The target is a GNAT family N-acetyltransferase from Pseudomonadota.

Target sequence: MLTFQLNSLPQLSSQALYGIFKARCDVFVVEQHCAYPEIDDTDLVCWHLQGFIDDNLACYARIIPPDYHYLGYVAIGRVLTVGDFRGHHYGRDLMQKAIEICQQYYPSQPIFIAAQTYLIHFYQALGFCIQGDCYLEDGIEHVNMIWEVKHDA

Starting minibinder: NNPNDYAEGVLTFEDGIIRLEVTIVVDGEEFIVIFEFEIDPYDDGVHDEVLDTLMTLAREQIEEFRREGLYEVADLLYSRAAFMLSKIQYMN

Folding the sequences together gives this model.
Amino acid sequence: MLTFQLNSLPQLSSQALYGIFKARCDVFVVEQHCAYPEIDDTDLVCWHLQGFIDDNLACYARIIPPDYHYLGYVAIGRVLTVGDFRGHHYGRDLMQKAIEICQQYYPSQPIFIAAQTYLIHFYQALGFCIQGDCYLEDGIEHVNMIWEVKHDA
Amino acid sequence: NNPNDYAEGVLTFEDGIIRLEVTIVVDGEEFIVIFEFEIDPYDDGVHDEVLDTLMTLAREQIEEFRREGLYEVADLLYSRAAFMLSKIQYMN
Repeated sequence: MLTFQLNSLPQLSSQALYGIFKARCDVFVVEQHCAYPEIDDTDLVCWHLQGFIDDNLACYARIIPPDYHYLGYVAIGRVLTVGDFRGHHYGRDLMQKAIEICQQYYPSQPIFIAAQTYLIHFYQALGFCIQGDCYLEDGIEHVNMIWEVKHDA
Repeated sequence: NNPNDYAEGVLTFEDGIIRLEVTIVVDGEEFIVIFEFEIDPYDDGVHDEVLDTLMTLAREQIEEFRREGLYEVADLLYSRAAFMLSKIQYMN
């Protein structure tokens, strides 16, 4: 059963932080053709959402406070499912939890993502709506998607 | 290398089909490589499927270019494909 932990950077143990950055490097940097600083200063101010199966990190996302990346929006980034845990809908469960947390901590702020278009249906099923036209980033087709604030939140 | 030699890649998804088109230019000659395959966009394993399939298809084409003596074309395809594959799971 997937269990979640939400921490700011100072709340993470050194072991937990290592596990997060190892998973991010393994997933986002493994291809090596972009000398890109995958760990950045956003990690100092965001919430780190970990999903565990037993004691194993299975999925992760970071929740970025409003106005830090996008004016008026909370953002969710670095969304991953660890390879051994794929095929179990954990990415859906992770994003549902992330949305709940955004509404708890930032109830007046919509949520922004820049989605690669092959993931549009995944995000639509979570309640995100397309905003604007598709565009290319790094040669890959993207579209912005917004999760709108629920009025009684 | 020669700044007039390059590769550009465009990855799109439409109607359940992933399409990666790589345009490679070497000594003014254009080579266009197209990789297409179907995916289930609702499958949680879709990231791995996209990565594994594109890596396999690109590797096969790179090897074909090398067998034909088109080493610069193969090198540019390798570099561009590896770059784009590293970005597929990048969010934000």

Every structure and binding outcome here is a computed prediction, and nothing is measured.

Problem: Binder residues Thr12, Ile39 and Phe83 rest against target Glu141, Tyr118 and Asp138, respectively. What do Thr12→Tyr, Ile39→Leu and Phe83→Asn do?

Solution: The modelled interface deteriorates, so the starting design remains the incumbent. Both strand replacements keep their partners, but helical Asn83 loses its contact, and binder Phe13 loses a backbone hydrogen bond to target Glu141. Either loss could contribute.

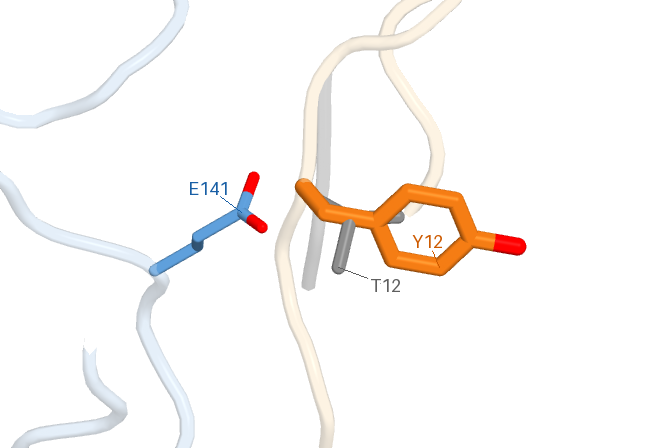
Thr12→Tyr beside target Glu141, with the old side chain gray, the new one orange and the target blue. These views use one predicted model apiece and draw its polar contacts as dashes; the discussion ignores those that don't recur across predictions.

Problem: The binder's strand residue Ile39 touches target Tyr118, and its loop residue Tyr42 touches target His121. How do Ile39→Glu and Tyr42→Pro fare?

Solution: The variant badly underperforms in silico, with no reliable placement on the target. Glutamate may be costly in a greasy spot, and proline may distort the loop.

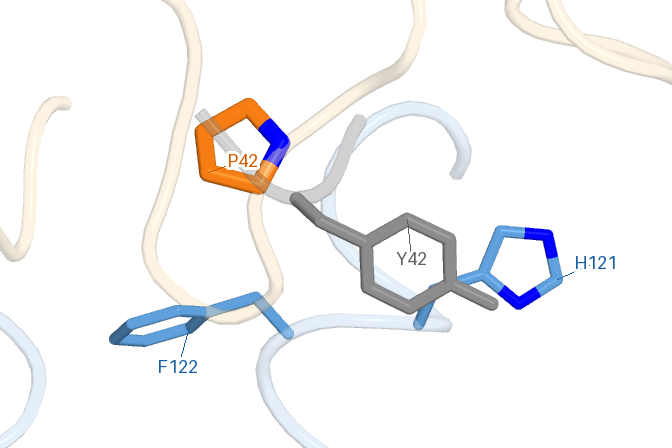
Tyr42→Pro, overlaid on the incumbent's pose, near target His121 and Phe122.

Problem: Binder loop residue Asp44 hydrogen-bonds to target His89 and Tyr90, while Ile88, in the binder's second helix, meets target Tyr118. What follows from Asp44→Asn and Ile88→Ser?

Solution: The modelled interaction gets weaker. The binder shifts, and although Ser88 hydrogen-bonds to target Gln116, Asn44 only grazes target His89 and Arg92. The new bond probably cannot repay what is lost.

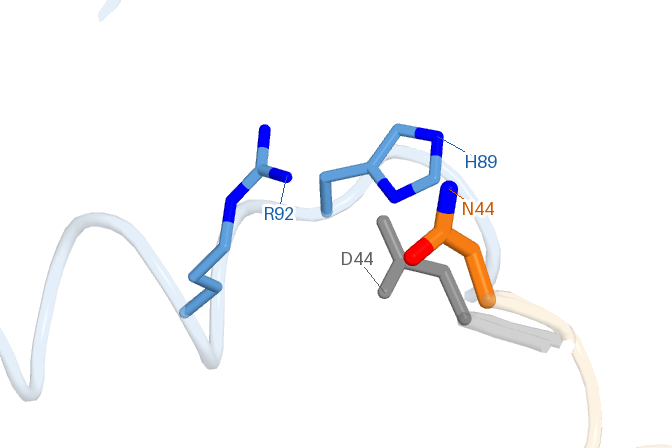
Asp44→Asn near target His89 and Arg92, with the old binder overlaid on the new pose.

Problem: Binder strand residue Ile18 lies against target Tyr118, and binder loop residue Pro41 against target His121. What about Ile18→Tyr with Pro41→Asn?

Solution: This step is predicted to be very damaging. No dependable pose emerges, so crowding by tyrosine and a loosened loop are only guesses.

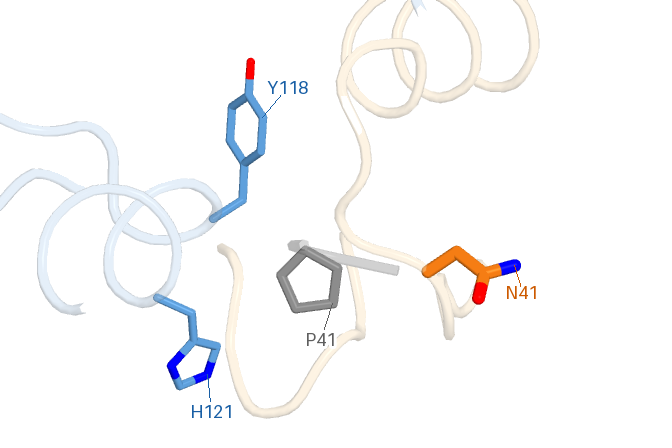
Pro41→Asn, overlaid on the incumbent's pose, near target Tyr118 and His121.

Problem: Phe13, on the binder's first strand, contacts target Thr117 and Tyr118. Binder Ile88 shares that tyrosine, while Ser79 has no regular partner. How do Phe13→Leu, Ser79→Tyr and Ile88→Thr compare?

Solution: The result is expected to be a much weaker binder, and its placement is uncertain. Shrinking two side chains around target Tyr118 may leave its ring poorly covered.

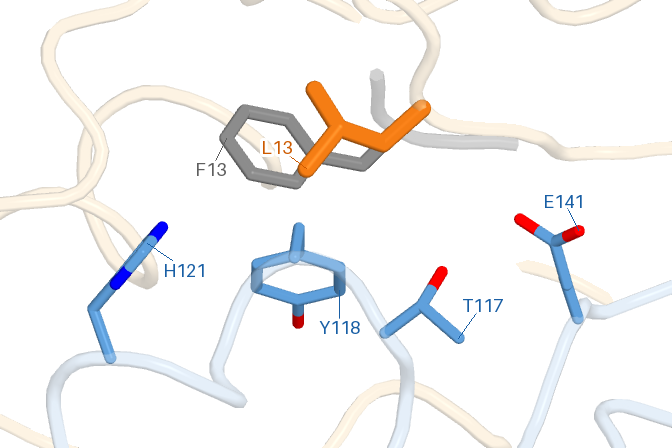
Phe13→Leu among target Thr117, Tyr118, His121 and Glu141.

Problem: On the binder, Tyr42 touches target His121, first-helix Met55 brushes target Glu31, and Tyr90 in the tail holds no lasting contact. What comes of Tyr42→Arg, Met55→Arg and Tyr90→Phe?

Solution: They are predicted to be tolerated, without displacing the incumbent. In a shifted pose, Arg42 hydrogen-bonds to target His121 and Phe90 meets target Arg86, which loses its salt bridge to binder Asp48. Gains and losses plausibly cancel.

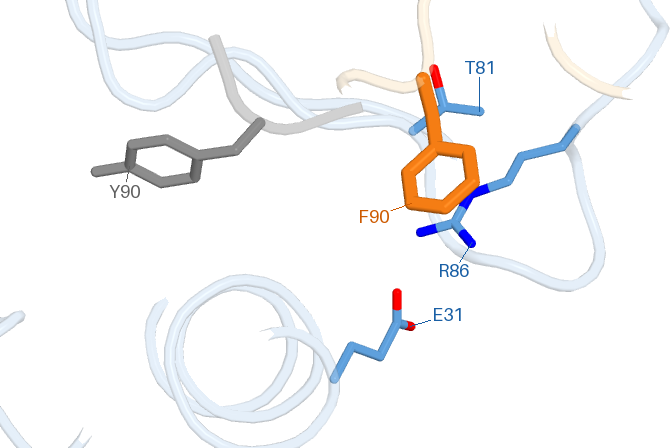
Tyr90→Phe near target Glu31, Thr81 and Arg86, with the old binder overlaid on the new pose.

Problem: Binder Asp48 pairs with target Arg86. On the binder's second helix, Met84 touches target Gly139, and Lys87 contacts target Gln116 and Asp138. Where do Asp48→Ala, Met84→Asp and Lys87→Arg lead?

Solution: The modelled interface deteriorates sharply, leaving no trustworthy pose. Alanine cannot form a salt bridge, and Asp84 may repel target Asp138, though neither effect is isolated.

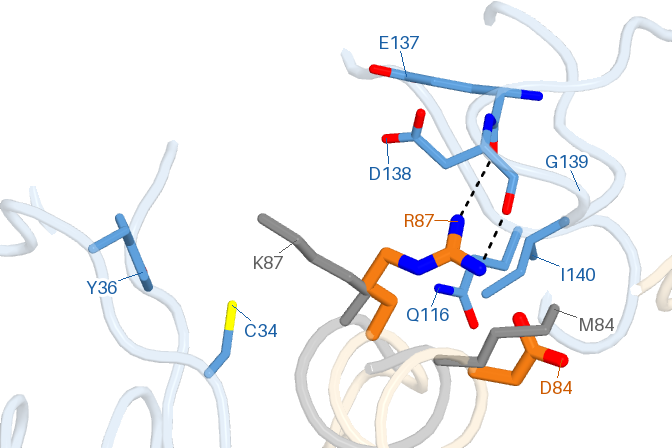
Lys87→Arg and Met84→Asp, with target residues including Gln116, Asp138 and Gly139.

Problem: Binder Leu11 pairs its backbone with target Gly139 and Glu141 and leans on target Ile140, whereas binder Ser79 lacks a stable contact. What happens with Leu11→Tyr and Ser79→Thr?

Solution: In silico, the pair underperforms by a wide margin and cannot be placed reliably. Perhaps tyrosine is too bulky for the backbones to meet.

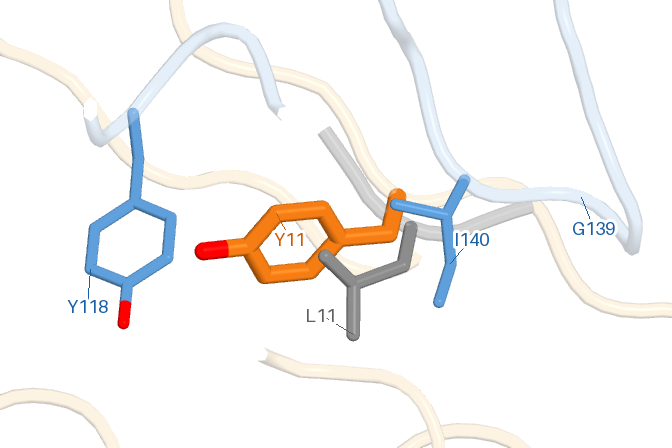
Leu11→Tyr beside target Tyr118, Gly139 and Ile140.

Problem: The binder's Asp48 forms a salt bridge with target Arg86, its Ser79 is unengaged, and its Phe83 touches target Asp138. How about Asp48→Asn, Ser79→Asn and Phe83→Tyr?

Solution: The modelled interaction is about as strong, and the incumbent stays. Asn48 still touches target Arg86, while Tyr83 adds a hydrogen bond to target Asp138, possibly offsetting the lost charge pair.

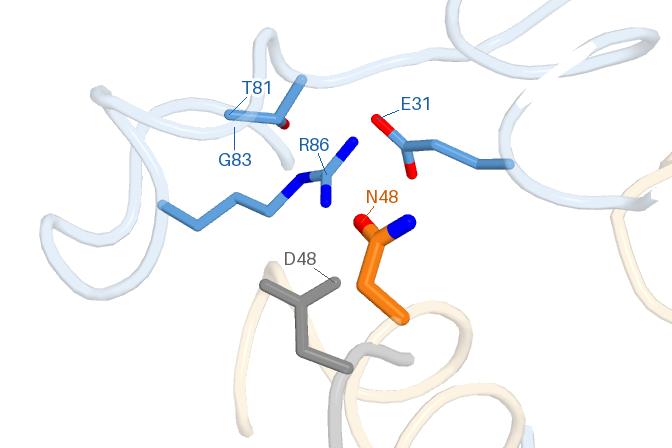
Asp48→Asn near target Glu31, Thr81, Gly83 and Arg86.

Problem: In the binder, loop residue Gly45 has no consistent partner, Met55 skims target Glu31, and Ile88 presses on target Tyr118. What do Gly45→Asp, Met55→Arg and Ile88→Leu change?

Solution: Predicted binding hardly moves, so none is kept. Asp45 and Arg55 find no steady partners. Leu88 lightly touches target Gln116, Tyr118 and Ile140, perhaps preserving enough hydrophobic bulk.

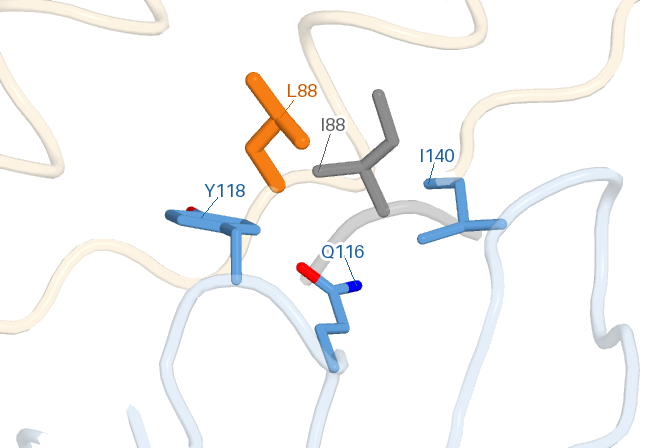
Ile88→Leu among target Gln116, Tyr118 and Ile140.

Problem: Where the binder's second helix ends, Ser86 grazes target Cys34, Gln89 grazes target Gln116, and Tyr90 follows without a firm contact. What results from Ser86→Asn, Gln89→Ala and Tyr90→Asp?

Solution: The variant far outperforms the incumbent in silico and takes its place. The pose shifts, setting Ala89 against target Val27, which Asn86 also brushes. Asp90 forms a salt bridge with target Arg78 and hydrogen-bonds to the backbone of target Arg78 and Val79. A carboxylate suits both arginine and backbone amides, making it a likely anchor, but the three replacements share the credit.

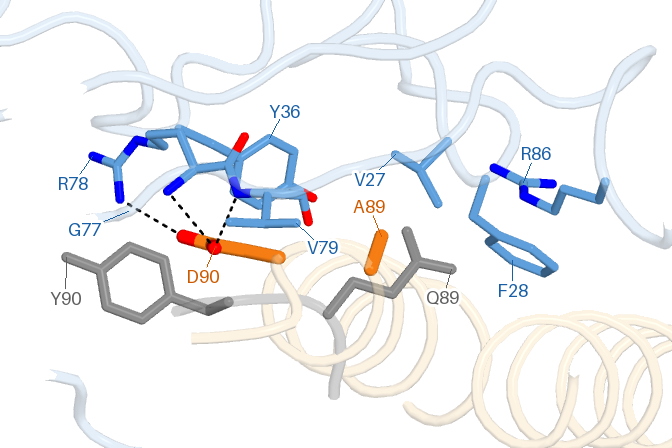
Tyr90→Asp and Gln89→Ala, with target residues including Val27, Arg78 and Val79.

Problem: Binder Gly45 now hydrogen-bonds through its backbone to target His89. Binder Met55 covers target Val27 and Phe28, and binder Tyr78 contacts target Phe28, Val29 and Glu31. How do Gly45→Asp, Met55→Gln and Tyr78→Phe fare?

Solution: The step is predicted to be neutral and is not adopted. Asp45 touches target Gly87 and bonds to the backbone of target His89, but Gln55 barely reaches the target and Phe78 disengages. These effects may balance.

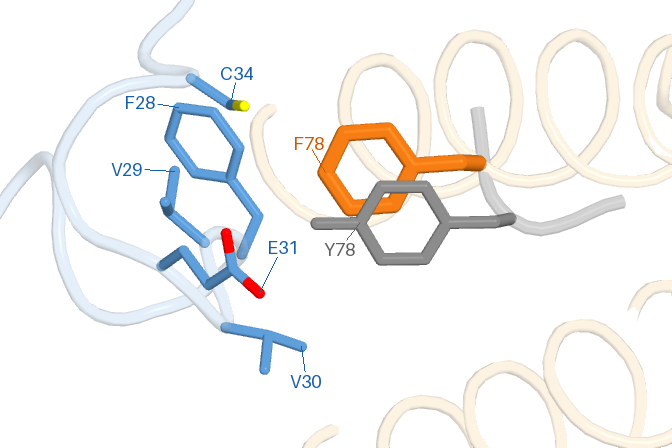
Tyr78→Phe near target Phe28, Val29, Val30, Glu31 and Cys34.

Problem: Binder Gly45 bonds to target His89, and Asp52, in the binder's first helix, pairs with target Arg86. What about Gly45→Asp with Asp52→Glu?

Solution: The modelled interface improves, and both replacements join the incumbent. Asp45 again engages target Gly87 and His89, while the longer Glu52 keeps the salt bridge and also lies against target Arg86. That extra packing may help. Asp45 appears in two neutral steps as well, so its own contribution is unclear.

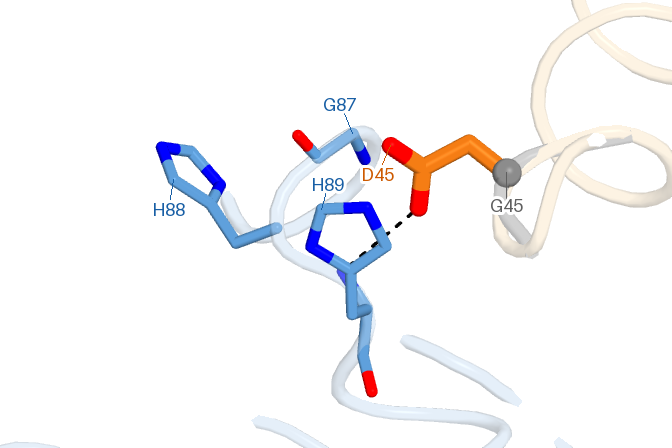
Gly45→Asp beside target Gly87, His88 and His89.

Problem: Binder Ala89 sits against target Val27, and binder Asp90 grips target Arg78 and Val79. What follows from Ala89→Gln and Asp90→Gln?

Solution: This is expected to be a weaker binder, and it is set aside. Both glutamines find hydrogen bonds, but Gln90 lacks aspartate's salt bridge and its bonds to the target backbone. Binder Lys87 also loses a salt bridge to target Asp138. The neutral bonds seem poor substitutes.

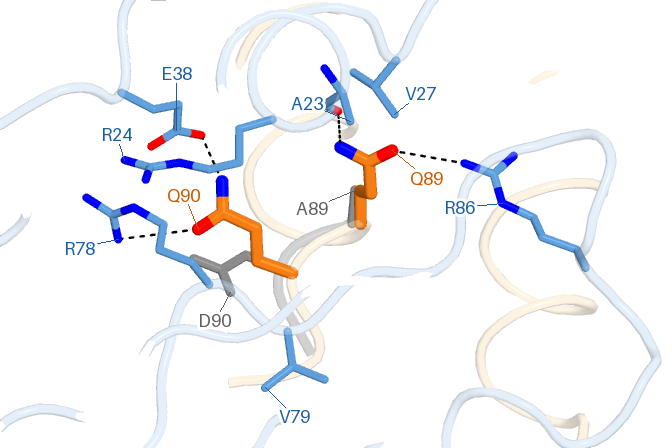
Asp90→Gln and Ala89→Gln, with target residues including Val27, Glu38, Arg78 and Val79.

Problem: The binder's Ile62 touches target Phe28, its Lys87 pairs with target Asp138, and its Met91 nestles among target Val79, Leu119 and Phe122. How do Ile62→Trp, Lys87→Arg and Met91→Phe compare?

Solution: The modelled interaction gets far weaker. Arg87 keeps the salt bridge, but Trp62 loses contact, and Phe91 retains only packing against target Val79, without methionine's backbone bond. Rigid rings may fit these sites poorly.

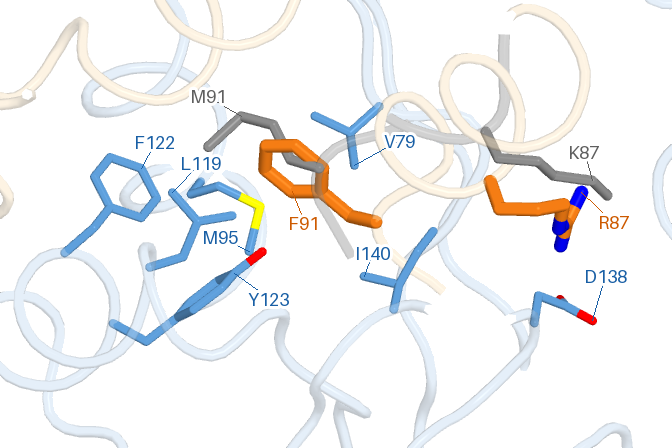
Met91→Phe and Lys87→Arg, with target residues including Val79, Leu119, Phe122 and Asp138.

Problem: Binder Ala82 just reaches target Phe28, while binder Ile88 touches target Ile140 and bonds through its backbone to target Gln116. What do Ala82→Leu and Ile88→Tyr do?

Solution: They are predicted to be severely damaging, and no credible pose remains. The added bulk may keep the binder's second helix from seating.

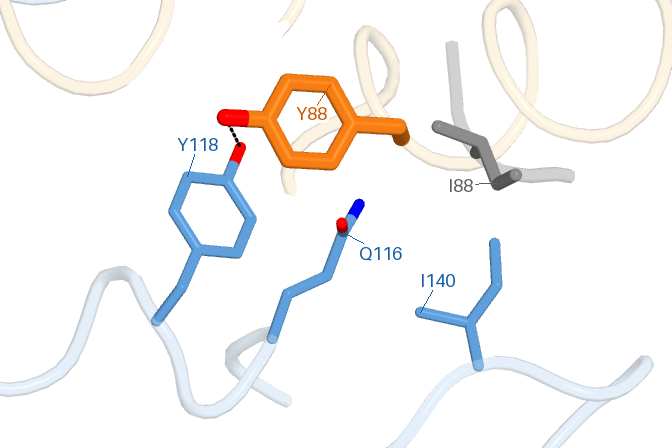
Ile88→Tyr among target Gln116, Tyr118 and Ile140.

The best design overall carries Gly45→Asp, Asp52→Glu, Ser86→Asn, Gln89→Ala and Tyr90→Asp. It far outperforms the start in silico, with a confidently predicted interface.

Final sequence: NNPNDYAEGVLTFEDGIIRLEVTIVVDGEEFIVIFEFEIDPYDDDVHDEVLETLMTLAREQIEEFRREGLYEVADLLYSRAAFMLNKIADMN

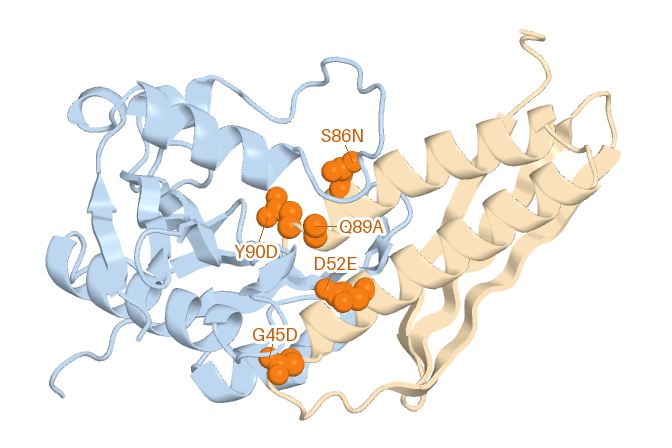
The final complex, with the target pale blue, the binder pale orange and side chains that differ from the start as orange spheres.

The predictions favor a binder with acidic side chains facing the target's arginines: Asp90 at target Arg78 and its neighboring backbone, Glu52 at target Arg86, and Asp44 at target Arg92. They also favor a small Ala89 against target Val27 and a flexible Met91 among target Val79, Leu119 and Phe122. On the binder's strands, Leu11 pairs with the target backbone, while hydrophobic Phe13 and Ile18 cover target Tyr118. Binder position 88 appears to suit isoleucine or leucine, and position 83 an aromatic ring.

The predictions disfavor new rings at binder positions 11, 18, 62, 88 and 91, acids at 39 and 84, small polar residues at 88, and loss of charge at 44 or 90. Every step combines replacements, so each of these preferences remains an inference.